# A minibinder for the carrier domain of 6-methylsalicylic acid synthase

Target sequence: QHLRDVINGCVSKTLSVKEDEIDDAVALAEMGMDSVMTVNFRMTLQQTLKVPVGPTLIWKCPTVQHLVKHFTKEL

Starting binder sequence: SYLPGETPGERRARIRDAMRNMWNFLLELRDEYEDGEITRREYIFILRATAAGIIRRFGDTNPDVRRVLRLARELIRAAQ

This is the structural model for those sequences.
């Protein structure tokens, strides 16, 4: 059950925020993630989780909660 | 804008790396659209949002940025 912590680490790296400041129910865009950052975040997730991440995943899964659910099913 | 202590050459290189990543993203997005994984409406929306985000962050005068924006524009036109 460390998947949420891994994903939050990637969010922290992308947004330059502390992990304890991340609300996993808040849309990443509302936390300041723009389209360019979204591309970088996808790359970071892919490298960290060691699985292919589709280019549109973040648009479909806009919160950490959505991403945790998605990767729990995929992995 | 510049990162702390960043030289103009370092900034140009950082932008070039970012634009290479954006170029690859646009091509992967096109592949998903052509494979039927996203709708035409979703595709155009993401293309426009991405182009707007690039312009907002980097402007539209850097040659590497302009090349990526040209690709985005061409992909939108081809899908319309």
């Amino acid at each position: 059950q460390h998947l949420r912590d891994v994903i939050n680490g990637c969010v922290s790296k992308t947004l330059s925020v502390k992990e304890d400041e991340i609300d996993d129910a808040v849309a990443l865009a509302e936390m300041g993630m723009d389209s360019v950052m979204t591309v970088n975040f996808r790359m970071t997730l892919q490298q960290t989780l060691k699985v292919p991440v589709g280019p549109t995943l973040i648009w479909k899964c806009p919160t950490v909660q959505h991403l945790v659910k998605h990767f729990t099913k995929e992995l | 804008s510049y990162l702390p202590g960043e030289t103009p050459g370092e900034r140009r290189a950082r932008i070039r790396d970012a634009m290479r990543n954006m170029w690859n993203f646009l091509l992967e997005l096109r592949d998903e659209y052509e494979d039927g994984e996203i709708t035409r409406r979703e595709y155009i929306f993401i293309l426009r949002a991405t182009a707007a985000g690039i312009i907002r962050r980097f402007g539209d005068t850097n040659p590497d940025v302009r090349r990526v924006l040209r690709l985005a524009r061409e992909l939108i036109r081809a899908a319309q």

The target was the carrier domain of 6-methylsalicylic acid synthase from Aspergillus niger, and the binder had 80 residues. The structures and binding outcomes described here were all computed, with no experimental measurements behind them.

On the target, the site ran from Asp34 and Ser35, across a nonpolar stretch around Val36 and Val39, to Pro55, Thr56 and Trp59. The binder's first helix laid Met22 and Phe25 on this surface, while its second presented Ile46 to target Trp59, and Arg56 and Arg57 to target Asp34. Each step made substitutions in the parent, the best binder up to that point, and was compared with it.

## The central contacts and their neighbours

Step 1 made G53L, and the variant was predicted to bind far worse than the parent. Binder Gly53, in the second helix, had only grazed target Val36, and with leucine no reliable complex was obtained. A large side chain probably crowded this close approach.

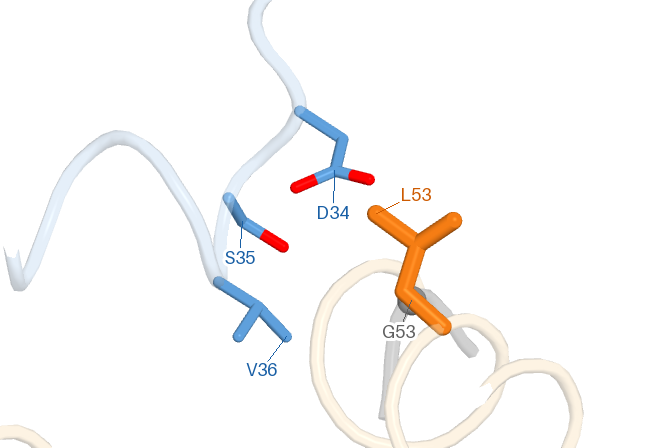
G53L beside target Asp34, Ser35 and Val36, with the old side chain gray, the new one orange and target residues blue. In every panel, a dashed line is a polar contact in that particular model; the text follows the consensus of the predictions, so the two can differ.

With E28W+G53W introduced in step 2, predicted affinity fell sharply, and the binder could not be placed with confidence. Tryptophan could not reproduce the salt bridge from binder Glu28 to target Arg42, and it added great bulk at binder position 53. Either change could have been responsible.

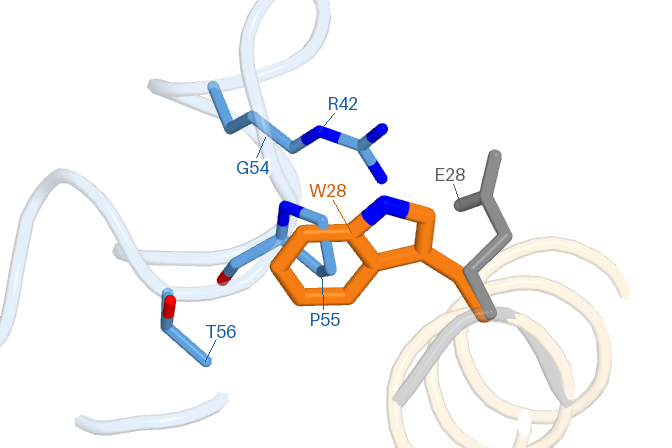
E28W overlaid on the parent's pose, with target Arg42, Pro55 and Thr56.

The reading of step 3, E37K+I46T, was a probable loss of affinity. Binder Lys37 lost the glancing contact that glutamate had made with target Lys60, and now carried a like charge. Binder Thr46 still met target Trp59, with less nonpolar surface than isoleucine. Nearby, binder Phe25 left that tryptophan as Phe45 engaged it, and binder Glu32 lost its hydrogen bond to target Thr56. The two substitutions' effects could not be separated.

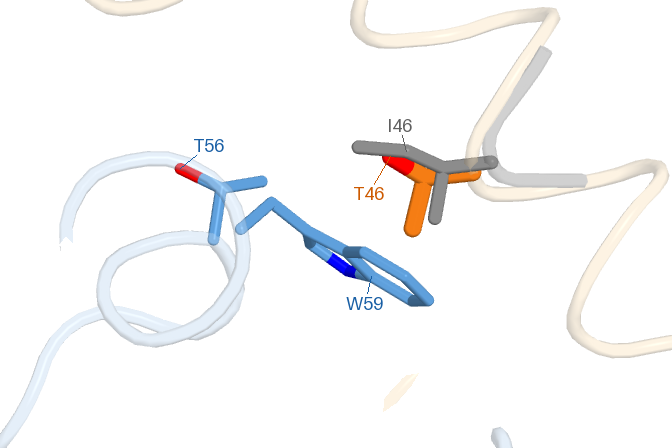
I46T with target Thr56 and Trp59.

With F25R+L29Y, in step 4, modelled binding weakened greatly, leaving no dependable bound arrangement. Binder Phe25 had rested against target Val39, Pro55 and Trp59, nonpolar surroundings that were probably ill suited to arginine. The larger side chain at binder position 29 may also have contributed.

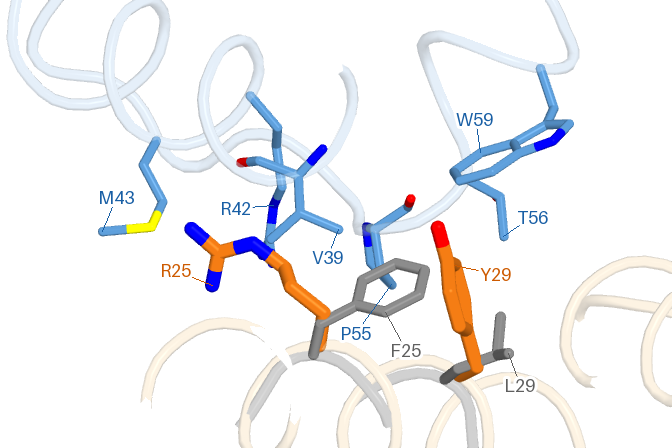
F25R+L29Y overlaid on the parent's pose, with target Val39, Pro55, Thr56 and Trp59.

Next to the parent, the L29R variant of step 5 was predicted to bind far worse, and its placement was uncertain. Binder Leu29 had made only light contact with target Pro55 and Thr56, so the cost probably came from bringing a long, charged side chain beside the nonpolar patch.

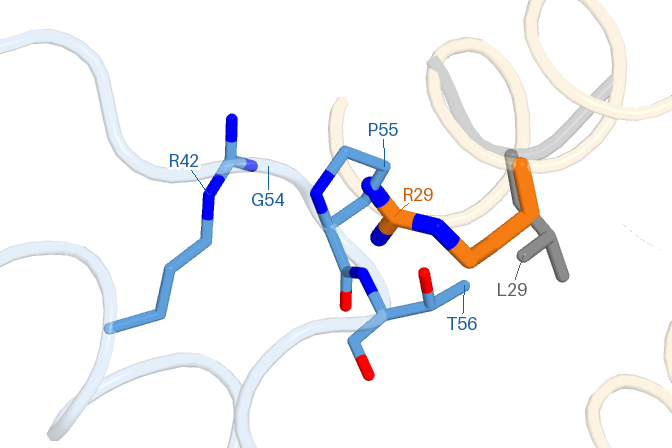
L29R overlaid on the parent's pose, with target Arg42, Pro55 and Thr56.

## The second helix opposite target Asp34

When F45W+G53I was introduced in step 6, computed affinity fell. Binder Trp45, like the phenylalanine before it, merely brushed target Trp59. Binder Ile53 pressed against target Asp34 and Val36, making more contact than glycine had. Nonpolar bulk beside a carboxylate may have been costly, although neither substitution was tested alone.

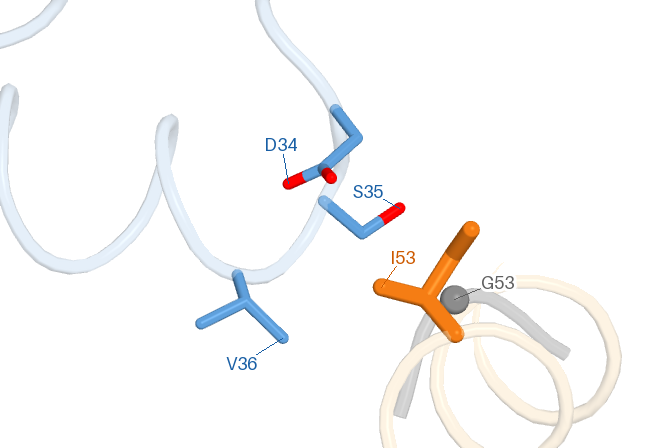
G53I with target Asp34, Ser35 and Val36.

Step 7, R57H, was read as a probable gain in affinity. Binder Arg57 had formed a salt bridge with target Asp34; histidine made a hydrogen bond instead and stayed against target Val36. Binder Glu32 also gained packing against target Thr56. With binder Arg56 already supplying a charge for the aspartate, a ring that could both pack and hydrogen-bond may have fitted better. This variant became the parent.

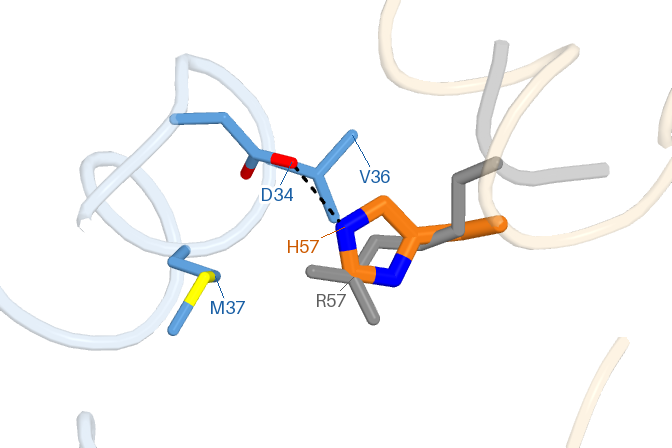
R57H with target Asp34, Val36 and Met37.

With H57W, in step 8, predicted binding held roughly steady. Tryptophan preserved the hydrogen bond to target Asp34 and the contact with Val36, and also reached target Met37. The extra surface brought no evident benefit, and histidine was retained.

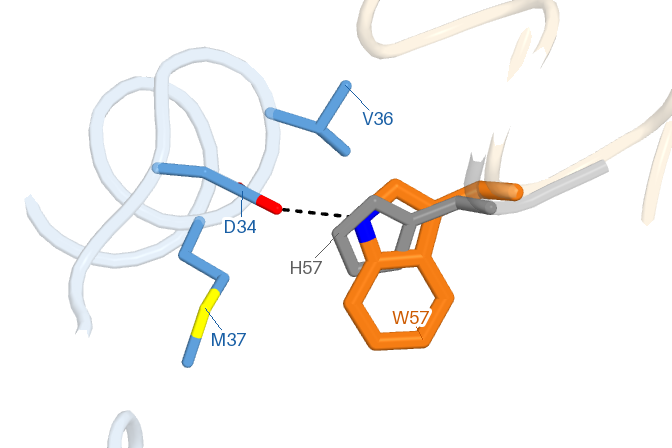
H57W with target Asp34, Val36 and Met37.

## The first helix opposite target Pro55 and Thr56

Compared with the parent, the F25W+I46V variant of step 9 was expected to bind far worse. Binder Trp25 gained contact with target Arg42 and a hydrogen bond to the backbone of target Pro55, but lost target Trp59, which the smaller binder Val46 still touched. Binder Met22 also came away from target Val36. Together, the substitutions appeared to disturb the nonpolar fit.

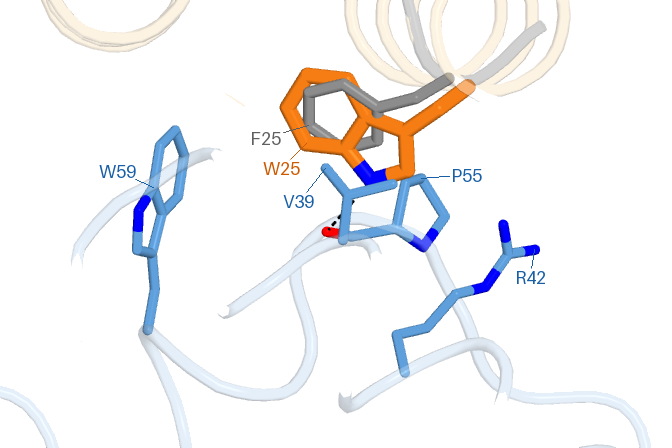
F25W with target Val39, Arg42, Pro55 and Trp59.

With E28H introduced in step 10, modelled affinity declined. Histidine still lay against target Pro55 but lacked glutamate's salt bridge to target Arg42, suggesting that the charge pair mattered.

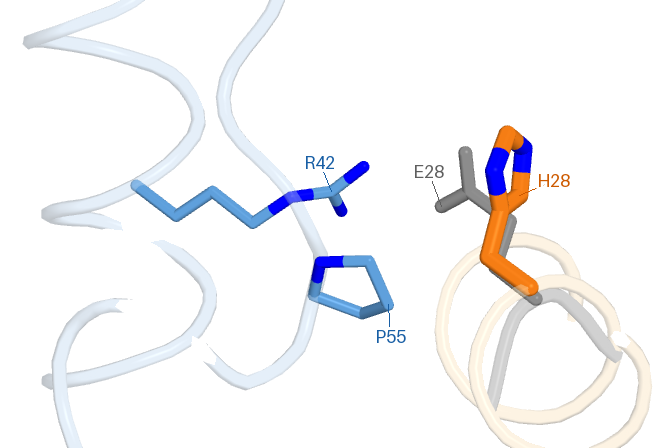
E28H with target Arg42 and Pro55.

For E32M, in step 11, the prediction was a loss of affinity. Methionine kept glutamate's packing against target Pro55 and Thr56 but dropped the hydrogen bond to the threonine. Packing alone apparently could not replace it.

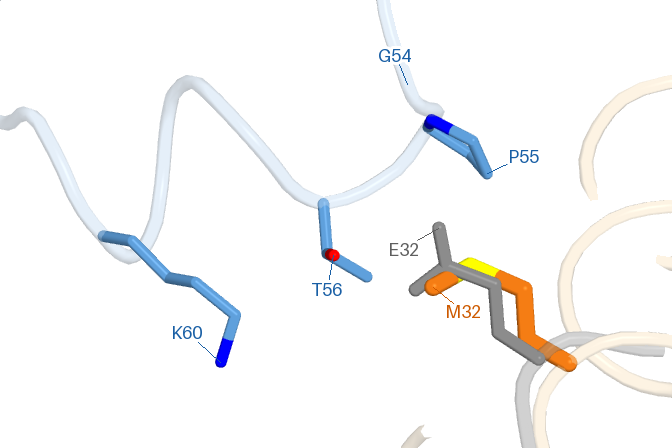
E32M with target Pro55, Thr56 and Lys60.

With F25M+L29Y, in step 12, computed binding weakened. Binder Met25 kept target Val39 and Pro55 but lost Trp59, and binder Asn21 left target Met43. Binder Tyr29 settled against target Pro55 and Thr56 and hydrogen-bonded to Trp59, while binder Ala49 gained contacts with target Ser35 and Trp59. These additions may have failed to offset the missing phenyl ring, though the tyrosine could have carried its own cost.

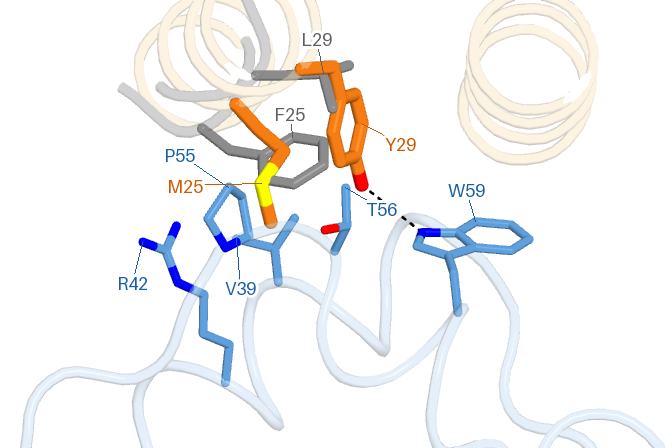
F25M+L29Y with target Val39, Pro55, Thr56 and Trp59.

Set against the parent, the F25R variant of step 13 was predicted to bind far worse, and no trustworthy complex emerged. Unlike step 4, this isolated the arginine, supporting the inference that the patch formed by target Val39, Pro55 and Trp59 tolerated charge poorly.

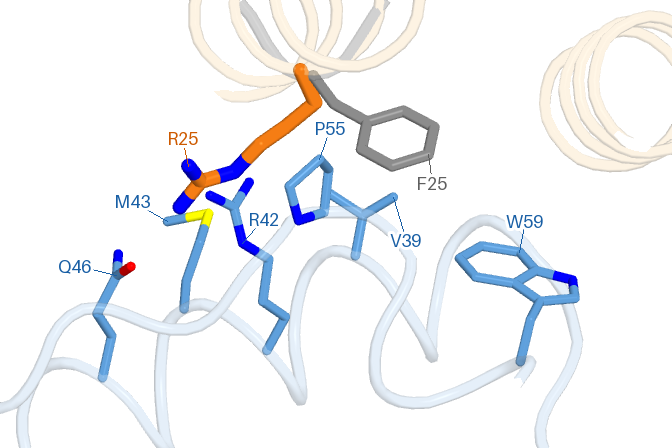
F25R overlaid on the parent's pose, with target Val39, Arg42, Pro55 and Trp59.

Once E32D was introduced in step 14, predicted affinity dropped. Aspartate retained the charge and the contact with target Pro55, but neither packed against nor hydrogen-bonded to target Thr56. Being one methylene shorter, it probably could not reach.

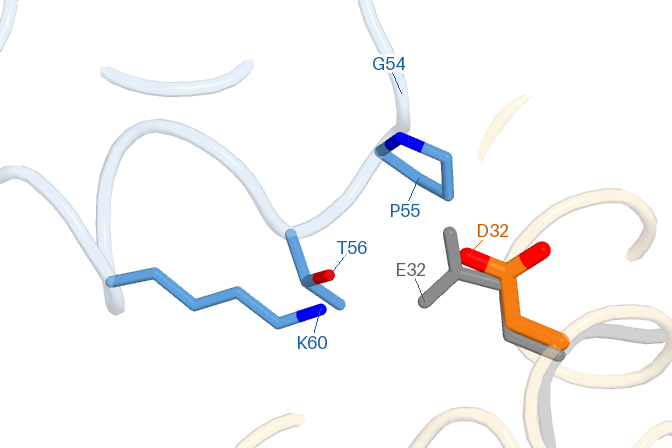
E32D with target Pro55, Thr56 and Lys60.

The computed verdict on E32W, in step 15, was a large loss of affinity. Tryptophan lay against target Gly54 and Pro55 and gave up both interactions with target Thr56. Since aspartate had lost these at a smaller cost, bulk may have added to the penalty.

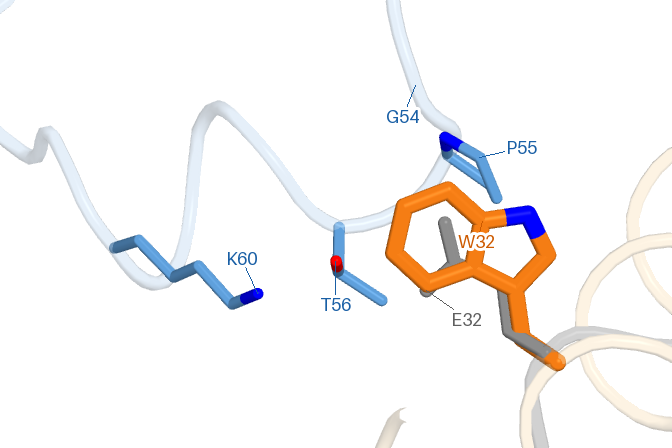
E32W with target Gly54, Pro55 and Thr56.

## The two ends of the site

With A51I+G53S, in step 16, predicted binding improved greatly. Where glycine had only skimmed target Val36, binder Ser53 fitted against target Asp34 and Ser35 and hydrogen-bonded to Asp34 and to the backbone of Ser35 and Val36. Binder Thr50 gained packing and a hydrogen bond with target Ser35, and binder Phe58 met target Val36.

Backbone groups at the start of a helix often lack partners, and a small hydroxyl side chain can supply one. Binder position 51 made no consistent target contact as alanine or isoleucine, so serine offered the more visible explanation, but its effect was not isolated. Both substitutions passed into the parent.

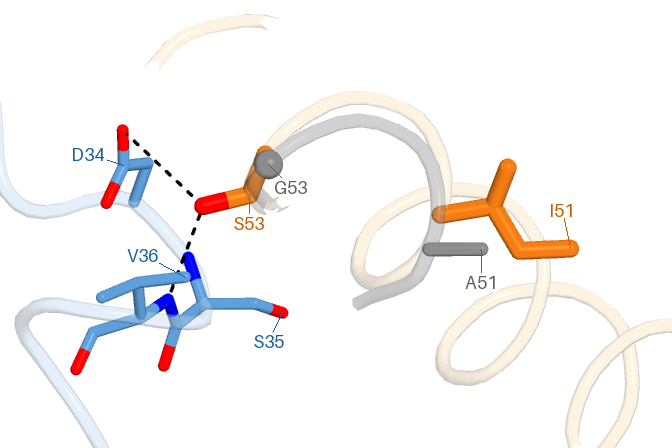
A51I+G53S with target Asp34, Ser35 and Val36.

Next to this parent, the E32I variant of step 17 was predicted to bind worse. Like methionine, isoleucine maintained contact with target Pro55 and Thr56 without the hydrogen bond, again pointing to a role for glutamate's polar tip.

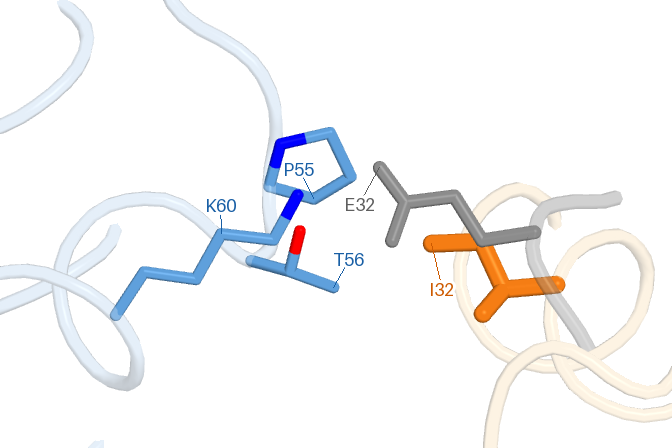
E32I with target Pro55, Thr56 and Lys60.

## The interface as a whole

The best design came from step 16, carried A51I+G53S+R57H, and was predicted to bind far better than the starting binder.

Final binder sequence: SYLPGETPGERRARIRDAMRNMWNFLLELRDEYEDGEITRREYIFILRATIASIIRHFGDTNPDVRRVLRLARELIRAAQ

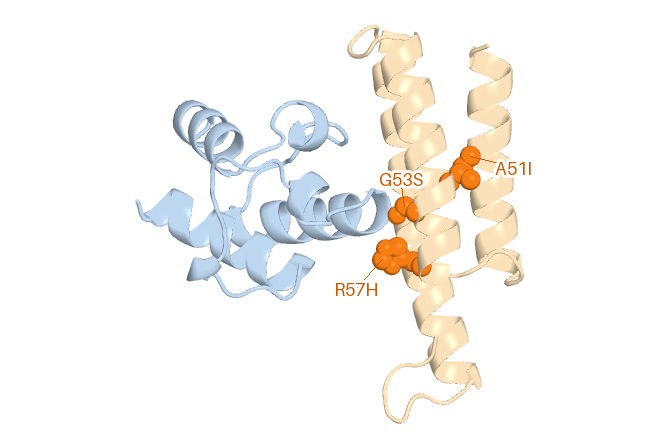
The final complex, with the target pale blue, the binder pale orange and side chains that differ from the start as orange spheres.

On the binder's first helix, the predictions favored Phe25 against target Val39, Pro55 and Trp59, Glu28 paired with target Arg42, and Glu32 reaching target Thr56 with a hydrogen bond. Binder Met22 and Ile46 supplied further nonpolar packing, though neither was varied alone.

On the second helix, they favored polar partners around target Asp34: a small hydrogen-bonding Ser53, tested only alongside Ile51, and a hydrogen-bonding ring at position 57, either histidine or tryptophan, beside the unchanged Arg56. They disfavored arginine at binder positions 25 and 29, variants with bulk at 53, loss of the acid at 28, and shorter or nonpolar replacements at 32.